Biochemist: The target is dynein light chain: MADEKSTPTQATIKSADMADEMQKVAIQTAIDALEKHEIEKDIAAYIKRDFDKRYGPTWHVVVGKSFGSFCTHESGHFVYFYLGSIAILLFKAG

The starting minibinder is: GPSARVSIEVKGPPSVPQSVKDEIERRSYEIAERYPPDAPLLDVLEDMYDAAKRIVDEFVAREGYPDGWVNVFGHRDASGRRHVQVIIEIREPQ

The two are predicted to dock like this:
């Protein structure tokens, strides 16, 4: 019954400046990334590539369990959320 | 917080007392007041990050938490008003 590869689908938005519909896309894209990849850098790259293609460049993604950061983002293009214990920072800048 | 030149929001888990969040908020408004209105937002955020990180580090050390970290996010809205979000995270024991 234990499923080490089960992908968490419970999202907790910690902070956002992003339209509701785009937030839903971010969460689903992250779920898809976690289903395909286990390495944090690969998860981040998947999300970045999807968002660059969907919404245009330039998106930045950090994936991890604990990290500090400071950054500026374009208005309306920022979300920081958890899927389970995994933190995902996604924003557009540049 | 006040909306005139900058809006600052401090968030954290329930394990972080309101007094800690209030201290970070107060320090962040003090920092913002020292900068001219046209200062690069990233410079302002760096000082806010440093102050917030120091407060969180003292809190986790005093209370015996394994770790704490800070994320600071900023943007300018369409009217040019600066918005800052300071997100506190705590690693719980066990």
């Amino acid at each position: 019954m234990a499923d080490e590869k089960s992908t968490p689908t419970q999202a907790t938005i910690k902070s956002a400046d992003m339209a509701d519909e785009m937030q839903k896309v971010a969460i689903q894209t992250a779920i898809d990334a976690l289903e395909k990849h286990e390495i944090e850098k690969d998860i981040a790259a998947y999300i970045k590539r999807d968002f660059d293609k969907r919404y245009g460049p330039t998106w930045h993604v950090v994936v991890g369990k604990s990290f500090g950061s400071f950054c500026t983002h374009e208005s309306g293009h920022f979300v920081y959320f958890y899927l389970g214990s995994i933190a995902i920072l996604l924003f557009k800048a540049g | 917080g006040p909306s005139a030149r900058v809006s600052i929001e401090v968030k954290g888990p329930p394990s972080v007392p309101q007094s800690v969040k209030d201290e970070i908020e107060r320090r962040s408004y003090e920092i913002a007041e020292r900068y001219p209105p046209d200062a690069p937002l990233l410079d302002v955020l760096e000082d806010m990050y440093d102050a917030a990180k120091r407060i969180v580090d003292e809190f986790v050390a005093r209370e015996g938490y394994p770790d704490g970290w800070v994320n600071v996010f900023g943007h300018r809205d369409a009217s040019g008003r600066r918005h800052v979000q300071v997100i506190i995270e705590i690693r719980e024991p066990q």

Structural biologist: All structures and binding effects discussed here are predicted, not measured.

Biochemist: What does K11H/D77S do to the binder in the first round?

Structural biologist: It is expected to reduce affinity. Binder K11, on strand 1, only grazes target K14 and S15, while D77, on strand 2, brushes target S75. The variant cannot be placed reliably, and such faint contacts hardly explain why.

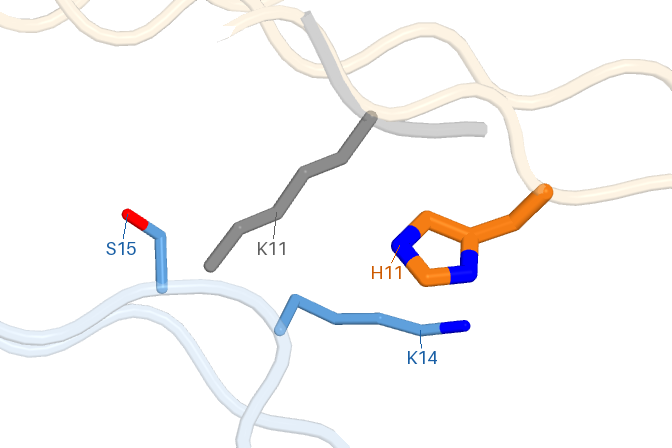
K11H is overlaid on the parent pose near target K14 and S15, with the old side chain gray, the new orange and target residues blue. In every panel, a dashed line is a polar contact in that particular model; the text follows the consensus of the predictions, so the two can differ.

Biochemist: What about Y49N/V72L/G74K?

Structural biologist: Predicted affinity is about unchanged, so the parent sequence stays. On helix 2, N49 gives up tyrosine's packing against target S69 and F70. On strand 2, L72 keeps its backbone hydrogen bonds and adds contact with target F70, while K74 meets target T72 but loses the backbone bond to H73. Gains and losses may cancel.

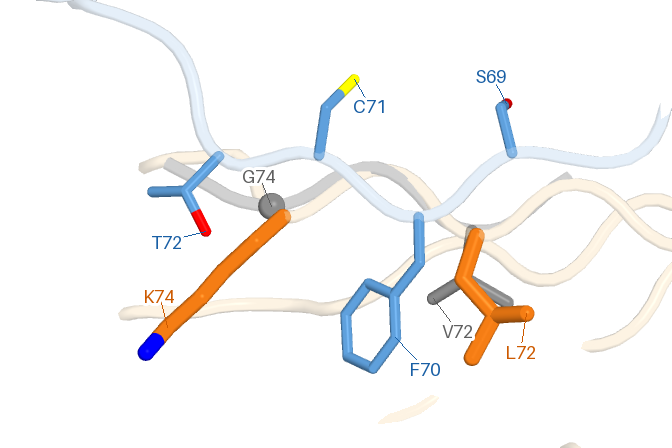
V72L/G74K is shown with target S69, F70, C71 and T72.

Biochemist: How does L41Y/N71T/R91S fare?

Structural biologist: It is expected to reduce affinity, leaving no dependable pose. In the parent sequence, L41 rests on target T72, R91 hydrogen-bonds to target S66, and N71 bonds to target F67, S69 and Y80. Threonine may be too short for that network, though no edit is isolated.

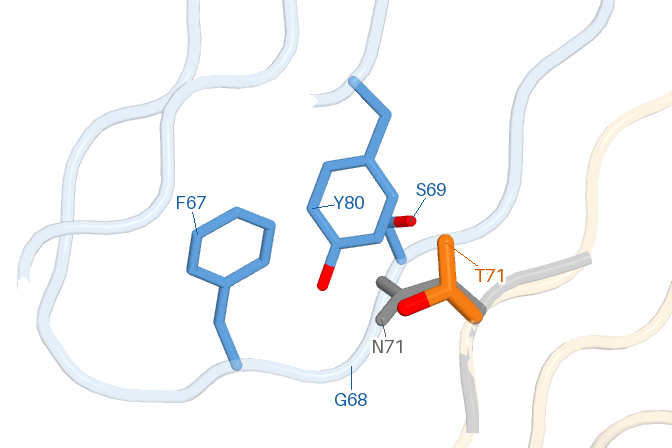
N71T appears beside target F67, G68, S69 and Y80.

Biochemist: And V6N?

Structural biologist: Affinity is expected to stay about level, and the edit is not kept. Neither side chain at this strand 1 position steadily touches the target. Elsewhere, contacts shift: binder L45 gains target F70, for example, while binder Y49 loses it.

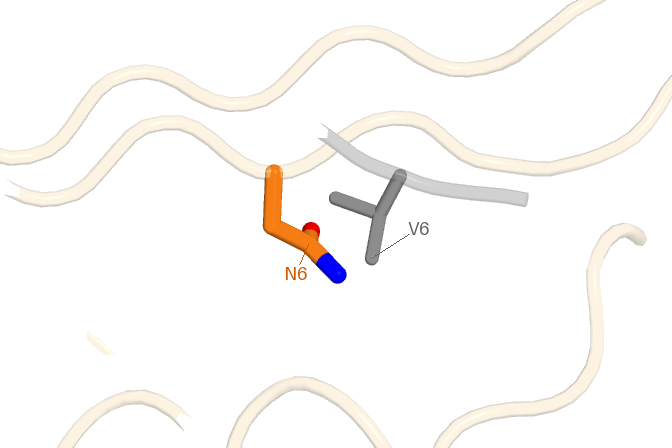
V6N is shown with the old binder overlaid on the new pose and no target residue nearby.

Biochemist: What comes of L42Y/E89L?

Structural biologist: Reduced affinity is expected. Binder L42 lies against target F70 and T72, and binder E89 against target Y82. The variant's placement is uncertain; tyrosine might crowd the first site, or leucine might suit the second poorly because it cannot hydrogen-bond through its side chain.

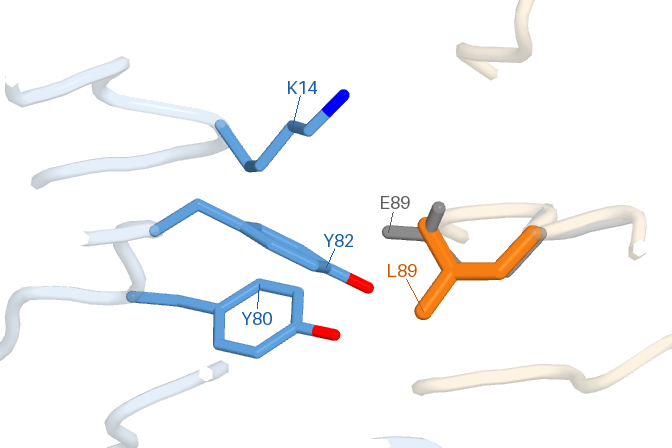
E89L is overlaid on the parent pose near target K14, Y80 and Y82.

Biochemist: What happens with N71Y/H75Q?

Structural biologist: This strand 2 pair is expected to reduce affinity, and no convincing complex emerges. A bulky ring probably cannot reproduce the compact hydrogen bonding of binder N71, and replacing binder H75 puts its bond to target D17 at risk.

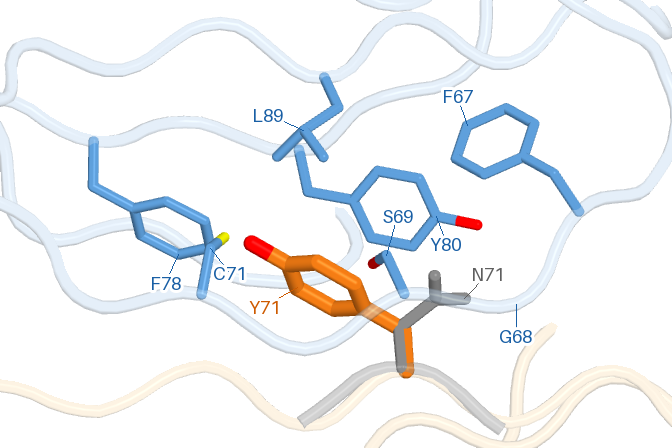
N71Y is overlaid on the parent pose among target residues including F67, S69 and Y80.

Biochemist: And L42F/E46D, on helix 2?

Structural biologist: It is expected to reduce affinity. Both original residues lean on target F70. Without a trustworthy pose, I can only infer that the rigid ring or the shorter acid fits that surface less well.

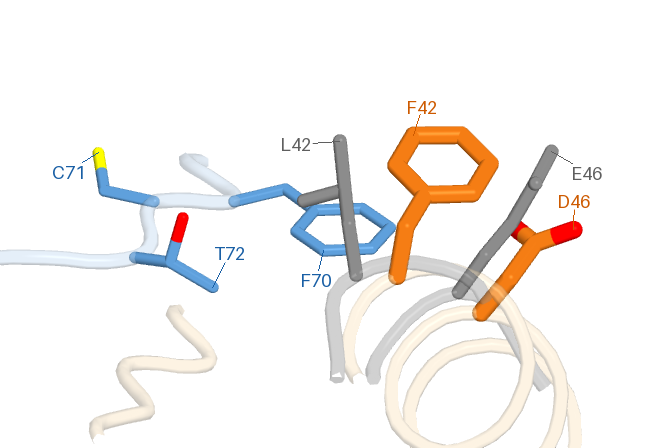
L42F/E46D is drawn with target F70, C71 and T72.

Biochemist: What does G74A do?

Structural biologist: That single methyl is expected to reduce affinity, leaving the pose unresolved. Binder G74 pairs its backbone with target C71 and H73. Crowding is a tempting explanation, but lysine was tolerated here alongside two other edits, so size alone does not explain it.

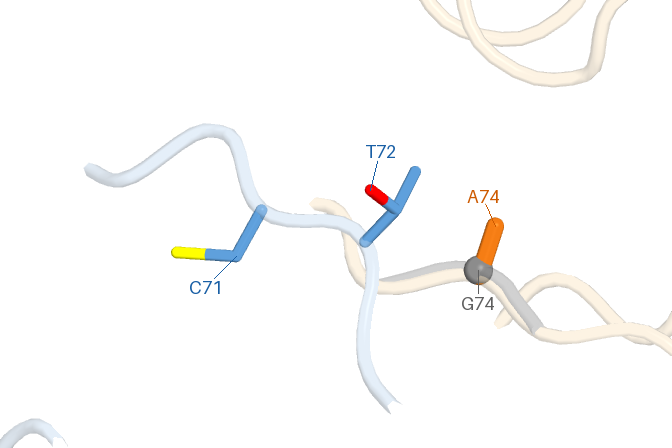
G74A sits beside target C71 and T72.

Biochemist: How about E46R?

Structural biologist: It is expected to enhance affinity greatly, and the variant becomes the parent sequence. Arginine contacts target F70 as glutamate did, while binder Y49 gains target G68 and binder V72 gains target F70. A long, positively charged side chain may suit the aromatic ring and help its neighbours settle.

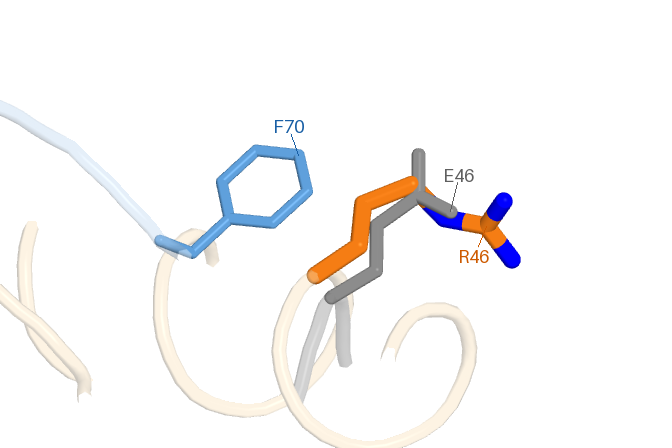
E46R is shown against target F70.

Biochemist: What follows from Y49I/N71T/R76M?

Structural biologist: A large reduction in affinity is expected, with no reliable placement. Binder Y49 covers target G68, S69 and F70, N71 supplies its hydrogen bonds, and R76 only skims target S75. Losing the first two plausibly matters most, but their effects are not separated.

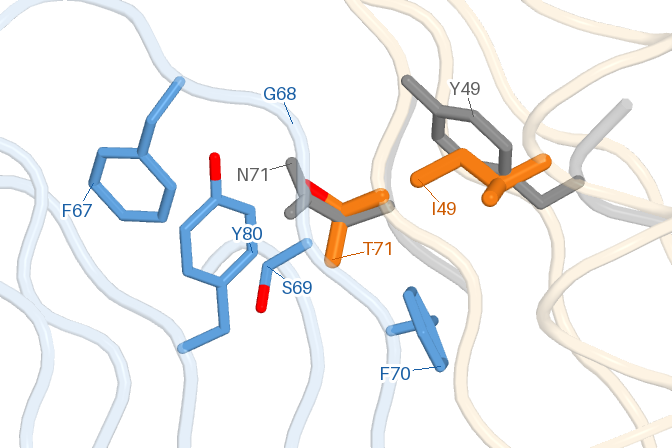
Y49I/N71T appears with target F67 through F70 and Y80.

Biochemist: And R46L?

Structural biologist: Leucine is expected to reduce affinity, so arginine stays. Both touch target F70, suggesting that arginine offers more than nonpolar contact, perhaps an attraction between its charge and the ring.

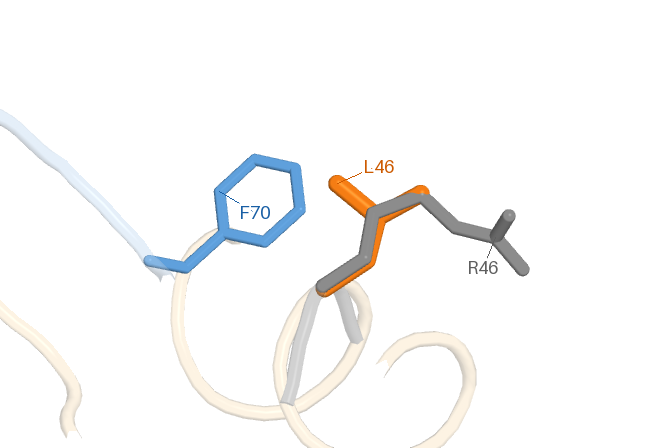
R46L is drawn beside target F70.

Biochemist: Where does W69F/V70L lead?

Structural biologist: It is expected to reduce affinity sharply. On strand 2, W69 lies against target S66 and F67, and V70 pairs its backbone with target S69. The variant has no credible pose; a smaller ring or the loss of strand-favoring valine could loosen this end.

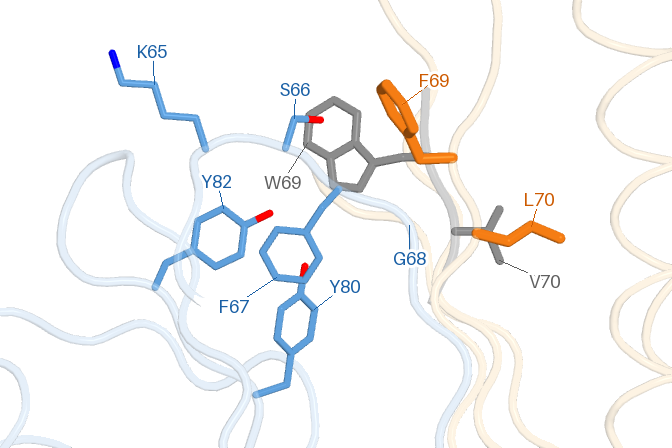
W69F/V70L is shown near target K65 through G68, Y80 and Y82.

Biochemist: What about F73I/H75K/Q85K?

Structural biologist: Together they are expected to enhance affinity, and all enter the parent sequence. Binder F73 touched target C71, F78, Y80 and L89, whereas I73 here keeps only F78. However, K75 forms a salt bridge with target D17, where histidine made a hydrogen bond, and also bonds to target S75. On strand 3, K85 retains the bond to target S15 and adds one to the A16 backbone. These polar gains may outweigh the lost packing.

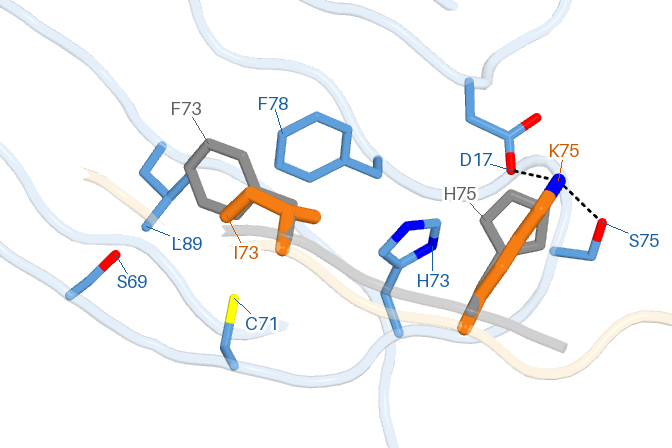
F73I/H75K appears among target residues including D17, H73, S75 and F78.

Biochemist: What does V6N do in this background?

Structural biologist: Here it is expected to reduce affinity. Binder position 6 still makes no steady target contact, and binder E89 gains packing on target Y82, so the contacts do not explain the result.

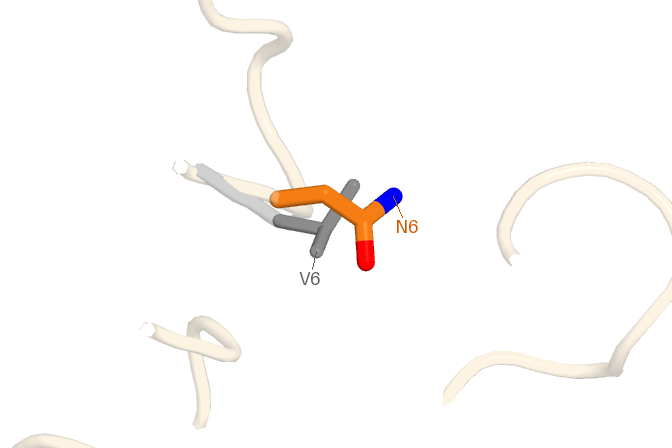
V6N is shown with no target residue close enough to draw.

Biochemist: And Y35H/D50A?

Structural biologist: The pair is expected to enhance affinity and is carried forward. Neither loop position 35 nor helix position 50 steadily contacts the target, before or after. Binder E89 trades a salt bridge with target K14 for hydrogen bonds to target Y80 and Y82, so the benefit may be indirect.

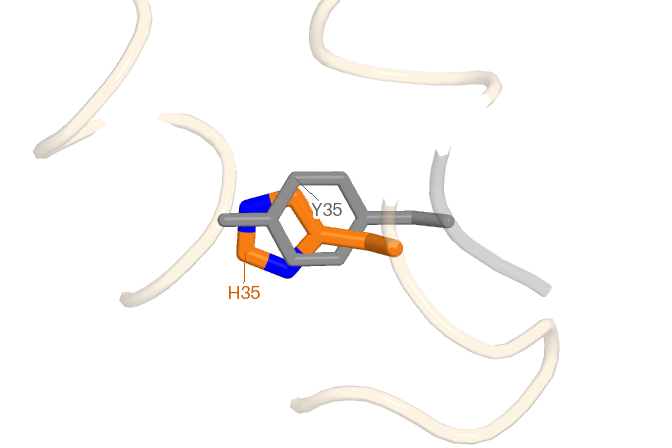
Y35H is shown without any nearby target residue.

Biochemist: How does L45F/V72L turn out?

Structural biologist: It is expected to reduce affinity substantially. Binder L45 touches target F70 and C71, but F45 keeps only F70, while L72 retains valine's contacts. Binder L41 and L42 both lose target T72, suggesting that added bulk displaces helix 2. V72L was tolerated in another combination, so phenylalanine or the pairing may be responsible.

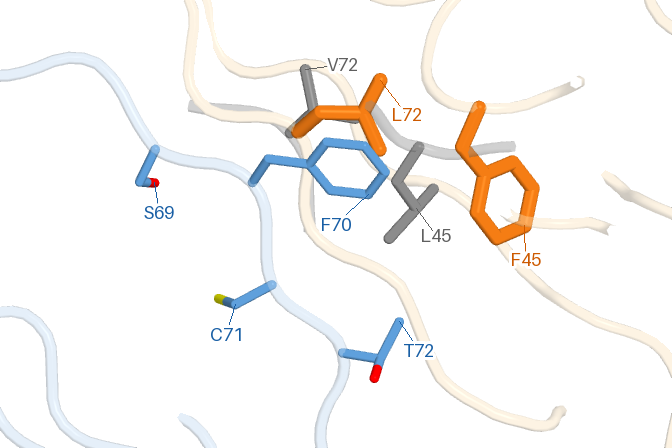
L45F/V72L is drawn with target S69 through T72.

Biochemist: What is the effect of I73M/G74E/E89M?

Structural biologist: Greatly reduced affinity is expected, and the binder cannot be positioned with confidence. Methionine cannot replace the hydrogen bonds from binder E89 to target Y80 and Y82. The other edits could disturb I73's packing on target C71 and F78, or G74's backbone pairing.

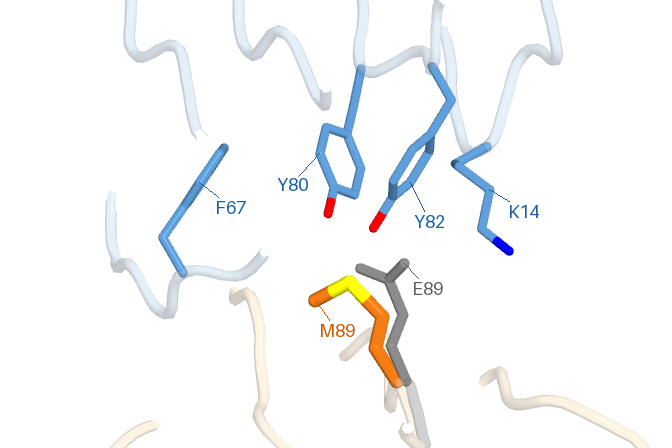
E89M is overlaid on the parent pose near target K14, F67, Y80 and Y82.

Biochemist: And I73E/K85Q?

Structural biologist: This round is expected to reduce affinity markedly. Binder E73 keeps target F78 and bonds to target H73 but loses C71, while Q85 holds target S15 and loses A16. Placing a charge against a nonpolar patch may cost more than the new bond returns.

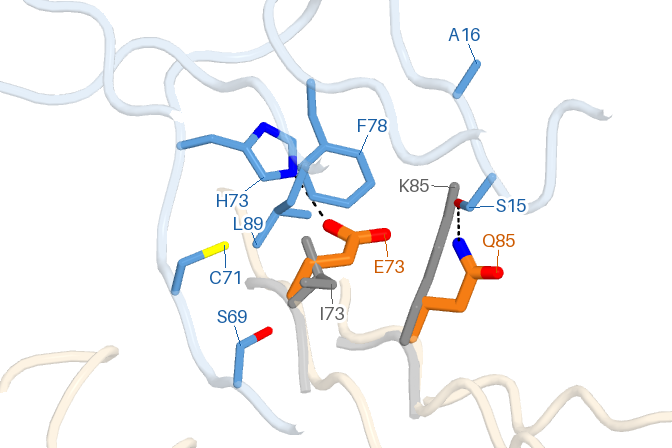
I73E/K85Q appears with target residues including S15, A16, C71, H73 and F78.

Biochemist: Which design comes out best overall?

Structural biologist: The one carrying Y35H/E46R/D50A/F73I/H75K/Q85K, predicted to bind far better than the start: GPSARVSIEVKGPPSVPQSVKDEIERRSYEIAERHPPDAPLLDVLRDMYAAAKRIVDEFVAREGYPDGWVNVIGKRDASGRRHVKVIIEIREPQ

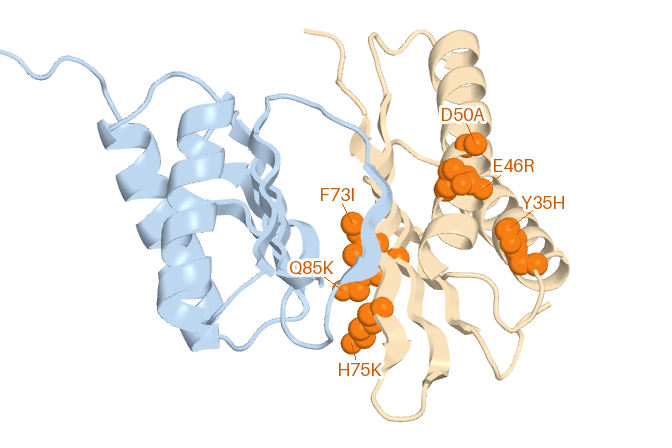
The final complex shows the target pale blue, the binder pale orange and side chains changed from the start as orange spheres.

Biochemist: So what does this target want from a binder?

Structural biologist: The predictions favor a strand whose backbone, at V70, V72 and G74, pairs with target S69, C71 and H73. Along it, they favor a broad aromatic at 69, hydrogen-bonding asparagine at 71, a nonpolar residue at 73 and lysine at 75 facing target D17. On the helix, leucines at 41, 42 and 45 and tyrosine at 49 cover the surface around target F70 and T72, with arginine at 46 the clearest single gain. Binder K85 and E89 add hydrogen bonds from the neighbouring strand.

They disfavor alanine at binder position 74 and leucine in place of R46. Judging only from combined edits, they also disfavor aromatics at 42 or 45, an acid at 73, and replacing N71 or making position 89 nonpolar.